Biochemist: The target is a plasmid stabilization protein from Bacteroidota: MALEIVWTKRAIAGFDNTIKYLEKNFTDKEVKRFVKQSTEFFELLKLYPEMLEKTEKQENVYRGPINKYTILTYRLVKKTNQIQLINIRSARRKPLKG

The starting nanobody is: QVQLQESGGGSVQAGGSLKLSCAASGRTISDFAMGWFRQAPGQDREFVATIFSDGTTNYADSVKGRFTISRDNAKNTGYLQMNSLKPEDTAVYYCAALVDESGTLTDYKLYWGQGTQVTVSS

Here is the predicted structure of the unmutated complex.
């Protein structure tokens, strides 16, 4: 059974906030790159859901960088074949390299 | 159409080093994510490392600190530097590429190389 990416409201907000930050401070090129690279990560995650490090708190929750500028937290729920995106946030406060 | 060809495999004593190469053709590697996977006899293919189009890297815990993934966009080639090799690293190593076929982020295809054997003797 193929794994499904499931977006929580918090992860949607975090992804959207990152896009808005890039739109305000950078060009459309940086926005497109961020979306492409994030999508690349999510596609690979469906094949290899244990790529990132487990958190200290729960064995089924993982956290780490998905690109140069973004930290993802997600939960793997084997019972329902889901990867639940819990949080997406900036890894840095400085402008993105571009 | 993307074609991947691995090279650099071979036999080495435990503690030794090897550098694998993955030459891509058909498309420029800056357009896609690349990864290395390995498969030992009788086991499922296992994630080793990936490098995304933005240069971000991720590693399996079992290889962290020993392996380094990289790429050279000018040569259209990805690399896996493997140091401090252990007998449990023995496997066929596959290069993989994740390519957005349409350019619209809706049609991803995963391409595989033919594999290169790495054998680490104790």
């Amino acid at each position: 059974m193929a794994l499904e990416i499931v977006w929580t409201k918090r992860a949607i907000a975090g992804f959207d906030n990152t896009i808005k930050y890039l739109e305000k401070n950078f060009t459309d090129k940086e926005v497109k790159r961020f979306v492409k690279q994030s999508t690349e990560f999510f596609e690979l995650l469906k094949l290899y859901p244990e790529m990132l490090e487990k958190t200290e708190k729960q064995e089924n929750v993982y956290r780490g960088p998905i690109n140069k500028y973004t930290i993802l937290t997600y939960r793997l729920v084997k019972k329902t074949n889901q990867i639940q995106l819990i949080n997406i946030r900036s890894a840095r406060r400085k402008p993105l390299k571009g | 159409q993307v074609q991947l060809q691995e090279s650099g495999g071979g036999s080495v004593q435990a503690g030794g080093s090897l550098k694998l190469s993955c030459a891509a053709s058909g498309r420029t590697i800056s357009d896609f994510a690349m990864g290395w996977f390995r498969q030992a006899p009788g086991q499922d293919r296992e994630f080793v490392a990936t490098i995304f189009s933005d240069g971000t890297t991720n590693y399996a815990d079992s290889v962290k600190g020993r392996f380094t993934i990289s790429r050279d966009n000018a040569k259209n080639t990805g690399y896996l530097q493997m140091n401090s090799l252990k007998p449990e690293d023995t496997a066929v190593y596959y290069c993989a590429a994740l390519v957005d076929e349409s350019g619209t982020l809706t049609d991803y295809k995963l391409y595989w190389g033919q594999g290169t054997q790495v054998t680490v003797s104790s």

Structural biologist: All the structures and changes in binding here come from computation rather than measurement.

Biochemist: Numbering each chain sequentially, could you tell me whether mutating the nanobody's isoleucine 29 to valine tends to improve or spoil predicted binding?

Structural biologist: It improves it greatly, and this candidate becomes the baseline. Neither side chain at this CDR1 position keeps a steady contact with the target, so the contacts don't explain the gain. The smaller valine may help the loop settle, but that is conjecture.

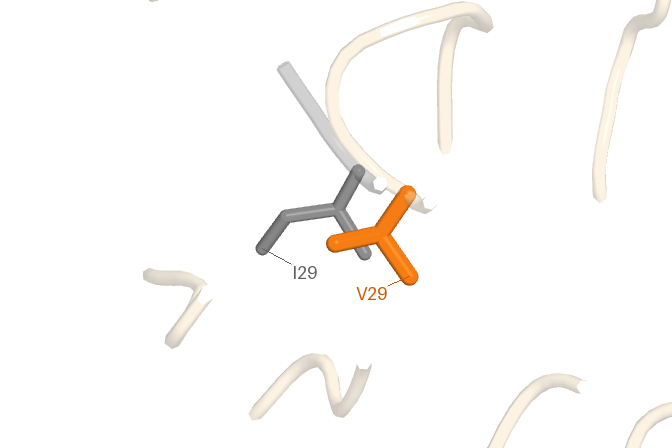
Isoleucine 29 to valine, with the old side chain gray and the new one orange; target residues, blue in these close-ups, are too distant to appear here. Throughout, dashed lines are the polar contacts of just the one model drawn; a bond that most other predictions lack is treated as absent in the text.

Biochemist: True or false: with tyrosine 108 to threonine, the nanobody is predicted to bind less well than the baseline.

Structural biologist: True, much less well, so tyrosine stays. In CDR3, Tyr108 lies against Thr39, Glu40 and Glu43 on a target helix. With threonine, the model finds no reliable placement for the nanobody. A short, branched side chain probably cannot cover the surface that the ring does.

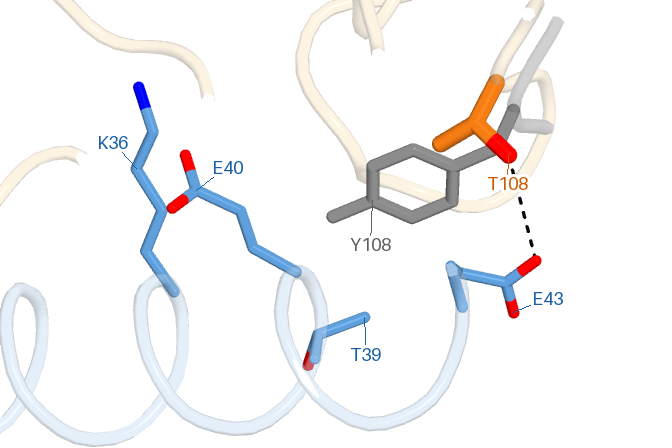
Tyrosine 108 to threonine, with the target's Lys36, Thr39, Glu40 and Glu43.

Biochemist: Going by the predictions, is serine 53 to lysine something I'd regret ordering?

Structural biologist: Probably; binding gets far worse, and we keep serine. Ser53, in CDR2, hydrogen bonds to the target's Glu40 through both its backbone and its side chain. The lysine candidate has no dependable docking arrangement. Although lysine offers an opposite charge to the glutamate, it is probably too long to reproduce that close fit.

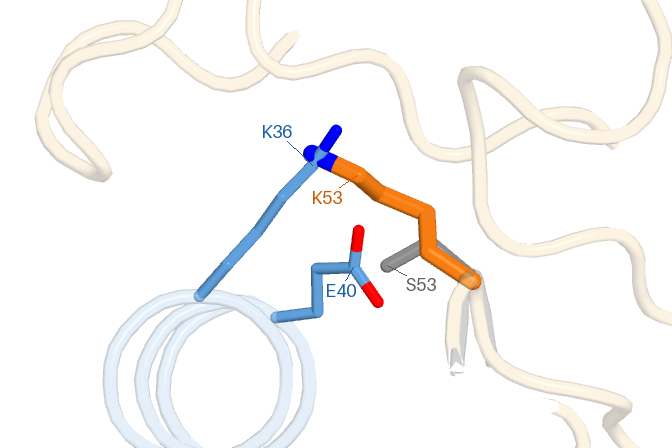
Serine 53 to lysine, superimposed on the earlier design's pose, with the target's Lys36 and Glu40.

Biochemist: Is the aspartate 31 to tryptophan candidate expected to bind the target worse?

Structural biologist: Yes, far worse, and it is dropped. Asp31 in CDR1 makes a backbone hydrogen bond to the target's Lys36, whereas tryptophan leaves the complex's arrangement uncertain. A backbone bond could survive a side-chain swap in principle, so I suspect aspartate also helps shape the loop or offers a welcome negative charge near the lysine.

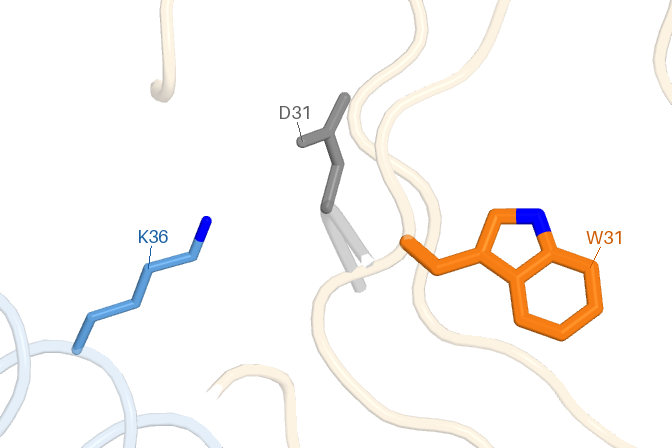
Aspartate 31 to tryptophan, overlaid on the earlier design's pose, beside the target's Lys36.

Biochemist: In the computational model, does aspartate 54 to serine tighten or loosen the complex?

Structural biologist: It loosens it considerably, so aspartate remains. Asp54 in CDR2 touches the target's Arg33 and Gln37. Serine stays against Gln37 and even gains a hydrogen bond to it, but loses Arg33, while the nanobody's Phe52 loses Gln37. The new bond may be poor compensation for removing a negative charge near the arginine.

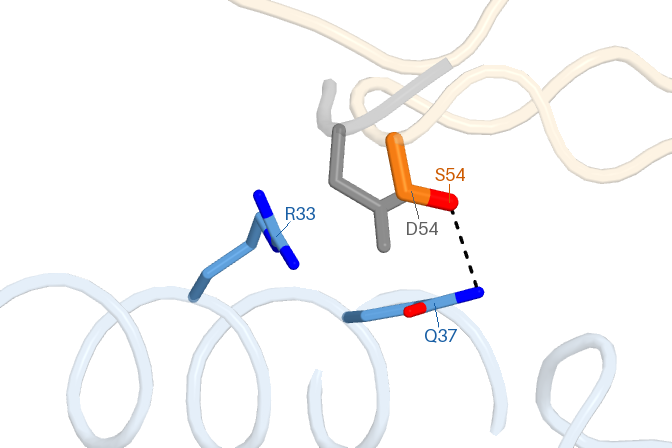
Aspartate 54 to serine, with the target's Arg33 and Gln37.

Biochemist: Is threonine 50 to tryptophan tolerated without loss of predicted affinity?

Structural biologist: No, affinity falls, and the baseline stands. Either residue at this CDR2 position meets the target's Leu44. With tryptophan, the nanobody's framework Phe37 picks up the target's Leu47, but Leu98 in CDR3 loses Leu44. The bulky ring seems to displace existing packing around that leucine.

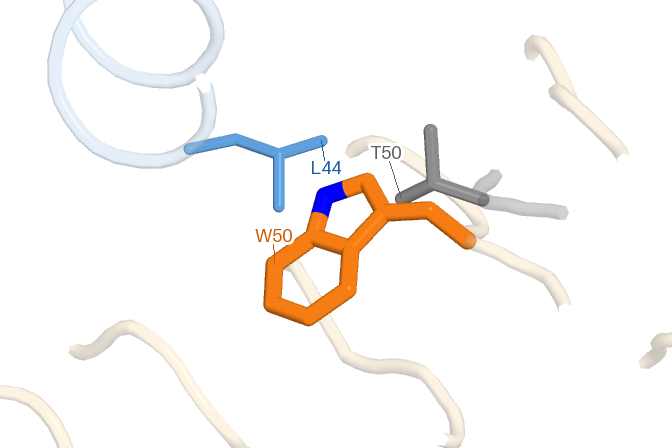
Threonine 50 to tryptophan, next to the target's Leu44.

Biochemist: I'd like to know whether tyrosine 108 to phenylalanine tends to improve or spoil binding in the model.

Structural biologist: It improves it, and phenylalanine joins Val29 in the baseline. The ring rests against the target's Thr39, Glu40 and Glu43 just as before, so the contacts alone don't account for the gain. The hydroxyl looks dispensable, and the ring probably works by covering the carbon-rich parts of those polar side chains.

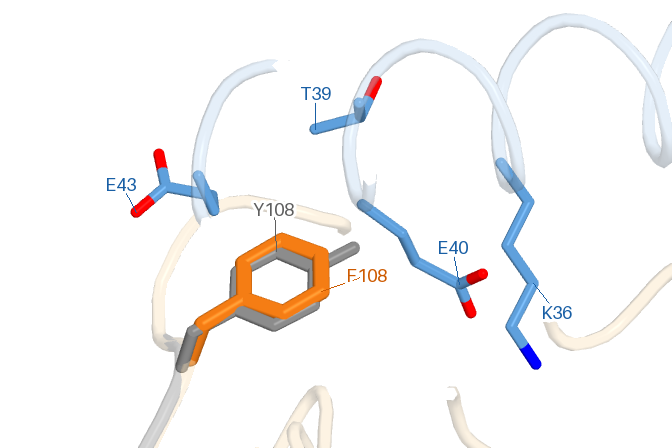
Tyrosine 108 to phenylalanine, with the target's Lys36, Thr39, Glu40 and Glu43.

Biochemist: True or false: leucine 105 to glycine leaves the nanobody with weaker predicted binding than the baseline.

Structural biologist: True, far weaker, so leucine is retained. Leu105 in CDR3 nestles against the target's Val35 and Lys36, and with glycine the model cannot settle on a bound position. Glycine removes the hydrophobic side chain and adds flexibility, and either could undermine the loop's hold on the helix.

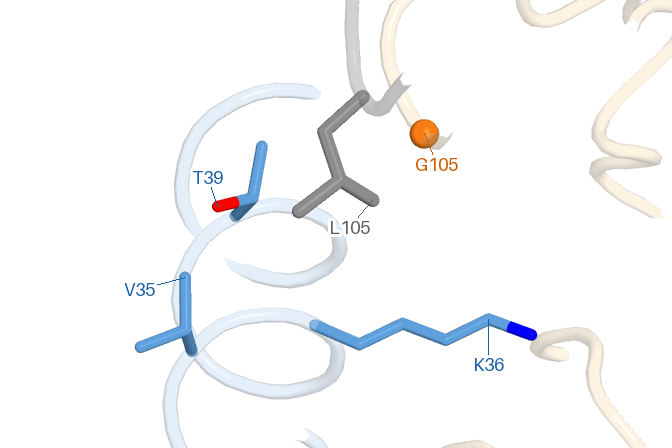
Leucine 105 to glycine, placed on the earlier design's pose, with the target's Val35, Lys36 and Thr39.

Biochemist: Would the predictions make me regret ordering leucine 98 to serine?

Structural biologist: Probably; binding suffers badly, and the mutation is left out. Leu98 in CDR3 sits against the target's Glu40, Glu43 and Leu44, while the serine candidate yields no trustworthy complex. Leucine likely fills the space between Leu44 and the glutamates' carbon chains, which a small polar residue would leave open.

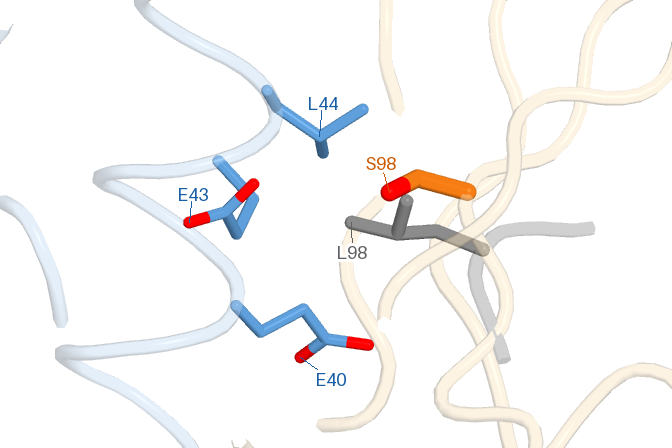
Leucine 98 to serine, with the target's Glu40, Glu43 and Leu44.

Biochemist: Is the phenylalanine 108 to asparagine candidate going to bind worse in the model?

Structural biologist: Yes, much worse, so we stay with phenylalanine. Its ring covers the target's Thr39, Glu40 and Glu43, but with asparagine the docking becomes uncertain. Together with the threonine result, this suggests that the patch, polar as it is, prefers a broad ring to a small hydrogen-bonding group.

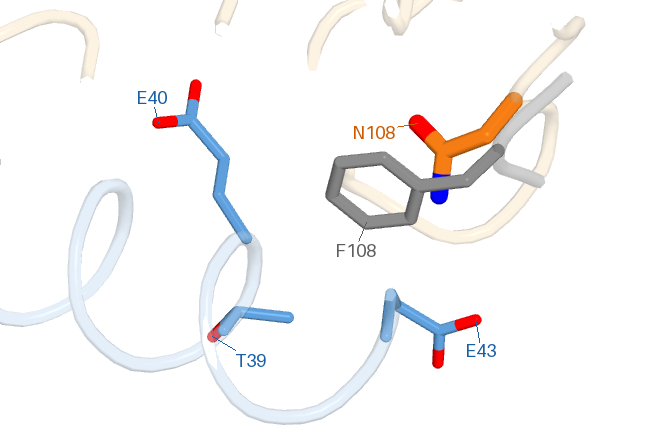
Phenylalanine 108 to asparagine, superimposed on the earlier design's pose, with the target's Thr39, Glu40 and Glu43.

Biochemist: Do phenylalanine 52 to serine and phenylalanine 108 to isoleucine, made together, tighten or loosen the modelled complex?

Structural biologist: They loosen it greatly, and neither is kept. Phe52 in CDR2 spans the target's Gln37, Glu40, Phe41 and Leu44, while Phe108 covers Thr39, Glu40 and Glu43. Without those rings, no convincing arrangement emerges. Lost packing along the helix is a plausible cause, but this candidate cannot separate the mutations' effects.

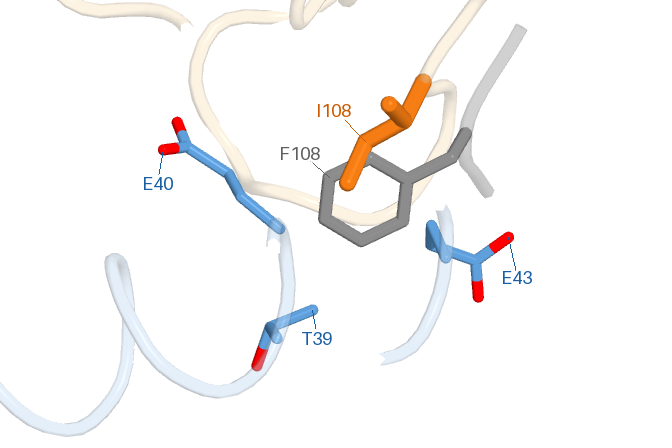
Phenylalanine 108 to isoleucine, one mutation of the pair, with the target's Thr39, Glu40 and Glu43.

Biochemist: Are asparagine 58 to leucine and phenylalanine 108 to tryptophan tolerated together without loss of computed affinity?

Structural biologist: Yes, and affinity even improves, so both enter the baseline. Asn58 in CDR2 only grazes the target's Phe41, Met51, Leu52 and Pro65, whereas leucine fits against Phe41, Met51 and Leu52, a hydrophobic patch that should suit it. Trp108 keeps the contacts with Thr39, Glu40 and Glu43, though the nanobody's Phe52 loses the target's Leu44. Either mutation, or both, could supply the gain.

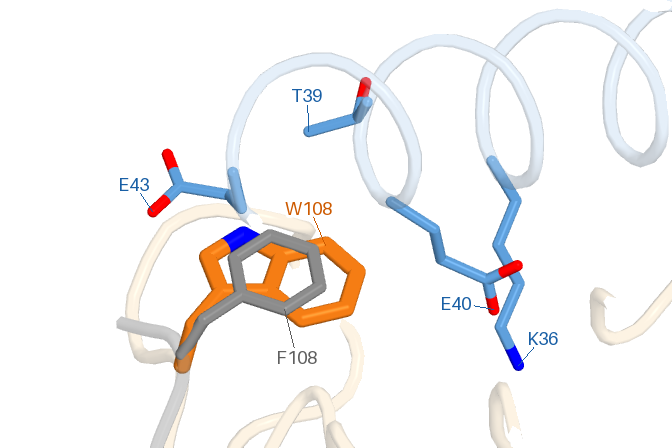
Phenylalanine 108 to tryptophan, one mutation of the pair, with the target's Lys36, Thr39, Glu40 and Glu43.

Biochemist: Could you say whether leucine 105 to tyrosine tends to improve or spoil the expected binding?

Structural biologist: It spoils it severely, and leucine stays. In this baseline Leu105 contacts the target's Lys36; tyrosine reaches Lys32 and Val35 as well. Elsewhere, the nanobody's Phe52 regains Leu44, Asp54 hydrogen bonds to Gln37, and Leu110 meets Leu47. However, its Phe37 loses Tyr48, and Phe52 and Thr56 both lose Gln37. The ring may shift the whole interface into a poorer fit despite its wider reach.

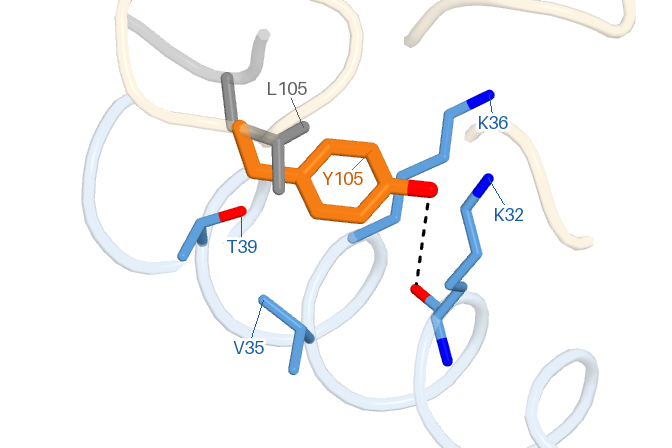
Leucine 105 to tyrosine, with the target's Lys32, Val35, Lys36 and Thr39.

Biochemist: True or false: with aspartate 31 to alanine plus tyrosine 59 to aspartate, predicted binding falls below the baseline.

Structural biologist: True, far below, and both are discarded. Asp31 has its backbone hydrogen bond to the target's Lys36, and Tyr59 in CDR2 just brushes the target's Met51. The mutated nanobody cannot be placed with any certainty. That fits the earlier sensitivity at position 31, but replacing the ring at 59 with a charge could equally be responsible.

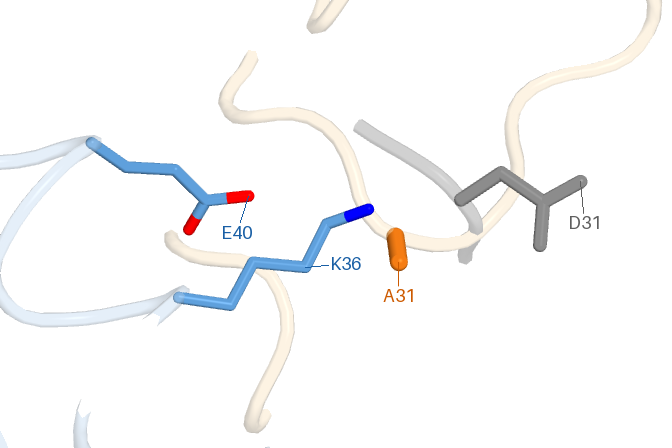
Aspartate 31 to alanine, one mutation of the pair, with the target's Lys36 and Glu40.

Biochemist: Now that the baseline has Leu58 and Trp108, is leucine 105 to glycine an order I'd regret, judging by the model?

Structural biologist: Probably; binding is again much worse, so it isn't adopted. This time the nanobody can be placed, but Gly105 gives up leucine's contact with the target's Lys36 and only skims Thr39. The nanobody's Leu110 gains Leu47, while Asp31 loses its backbone bond to Lys36. Leucine may therefore help hold Lys36 where CDR1 can reach it.

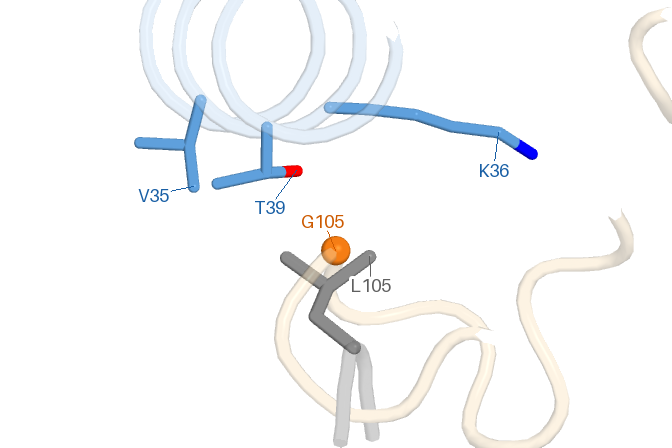
Leucine 105 to glycine, with the target's Val35, Lys36 and Thr39.

Biochemist: Is the candidate with phenylalanine 52 to isoleucine predicted to bind worse?

Structural biologist: Yes, far worse, so phenylalanine remains. Phe52 lies across the target's Gln37, Glu40 and Phe41; isoleucine instead touches Asn67 on a strand. The nanobody's Leu110 gains Leu47, but Thr50 loses Leu44, Thr56 loses Gln37, and Asp61 loses its packing against Glu53. Being hydrophobic seems insufficient here, and the flat ring probably seats CDR2 on the helix.

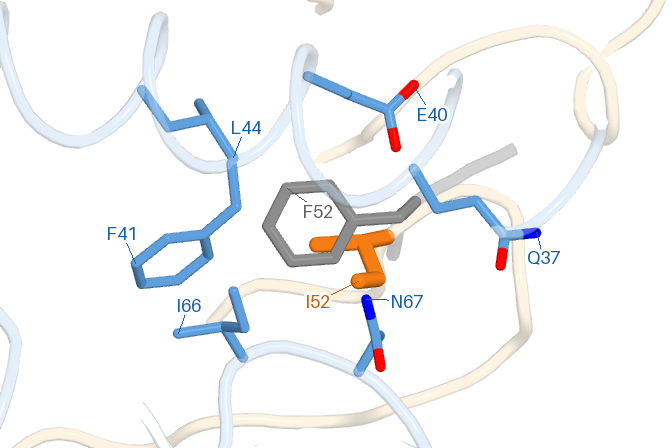
Phenylalanine 52 to isoleucine, with the target's Gln37, Glu40, Phe41, Leu44, Ile66 and Asn67.

Biochemist: Does leucine 105 to histidine tighten or loosen the computed complex?

Structural biologist: It loosens it a great deal, and the baseline is unchanged. Histidine still meets the target's Lys36, and the nanobody's Leu110 gains Leu47, but Phe52 loses Gln37, and Thr56 loses both Gln37 and Asn67. Given glycine and tyrosine too, I infer that leucine's size and nonpolar shape suit this site, although histidine's own contact doesn't explain so large a drop.

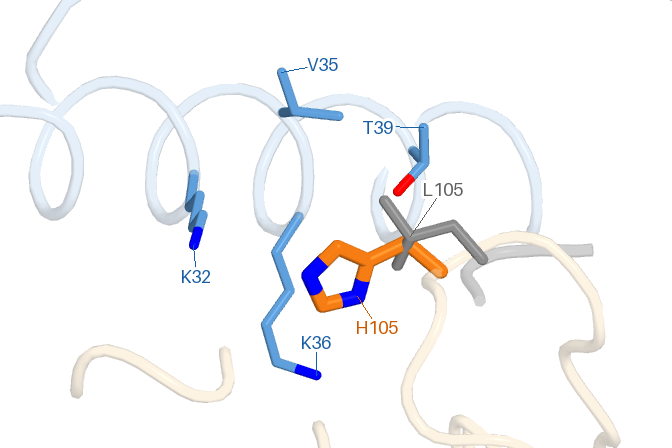
Leucine 105 to histidine, with the target's Lys32, Val35, Lys36 and Thr39.

Biochemist: Which design comes out best overall?

Structural biologist: The one carrying isoleucine 29 to valine, asparagine 58 to leucine and tyrosine 108 to tryptophan. It is predicted to bind far better than the starting nanobody, with a confidently modelled interface. Its sequence is: QVQLQESGGGSVQAGGSLKLSCAASGRTVSDFAMGWFRQAPGQDREFVATIFSDGTTLYADSVKGRFTISRDNAKNTGYLQMNSLKPEDTAVYYCAALVDESGTLTDWKLYWGQGTQVTVSS

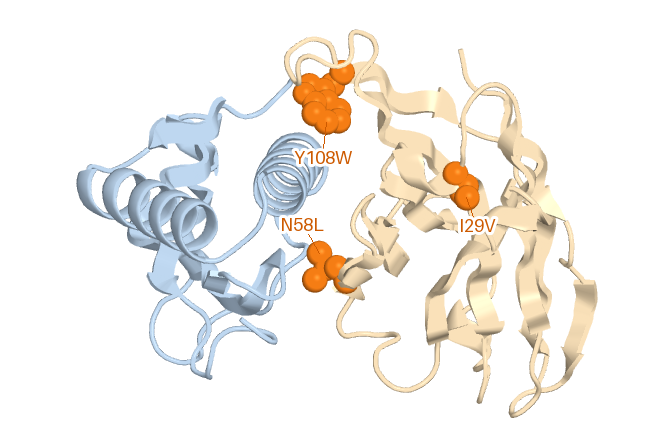
The whole final complex, with the target pale blue, the nanobody pale orange and the side chains that differ from the start as orange spheres.

Biochemist: So what does this target want from a binder?

Structural biologist: The predictions favor close packing along the target's helical surface, especially around Glu40. That means an aromatic ring at nanobody position 108, phenylalanine at 52, and leucines at 98 and 105. They also favor keeping short polar residues where the hydrogen bonds form: Ser53 for the target's Glu40, Asp31 for Lys36 and Asp54 for Arg33, the aspartates bonding through their backbones.

Beyond the helix, Leu58 suits the target's Met51 and Leu52, though its benefit is seen only alongside Trp108. The framework's Phe37 and Phe47 meet the target's Tyr48 and Met51, and its Lys64 forms a salt bridge with Glu53, but those positions go untested. Valine is favored at 29 despite having no steady target contact.

The predictions argue against small polar residues at 98 or 108, glycine or polar rings at 105, isoleucine at 52, serine at 54, and bulky replacements at 31, 50 or 53. An added contact is no guarantee of better predicted binding, particularly when neighboring contacts are lost with it.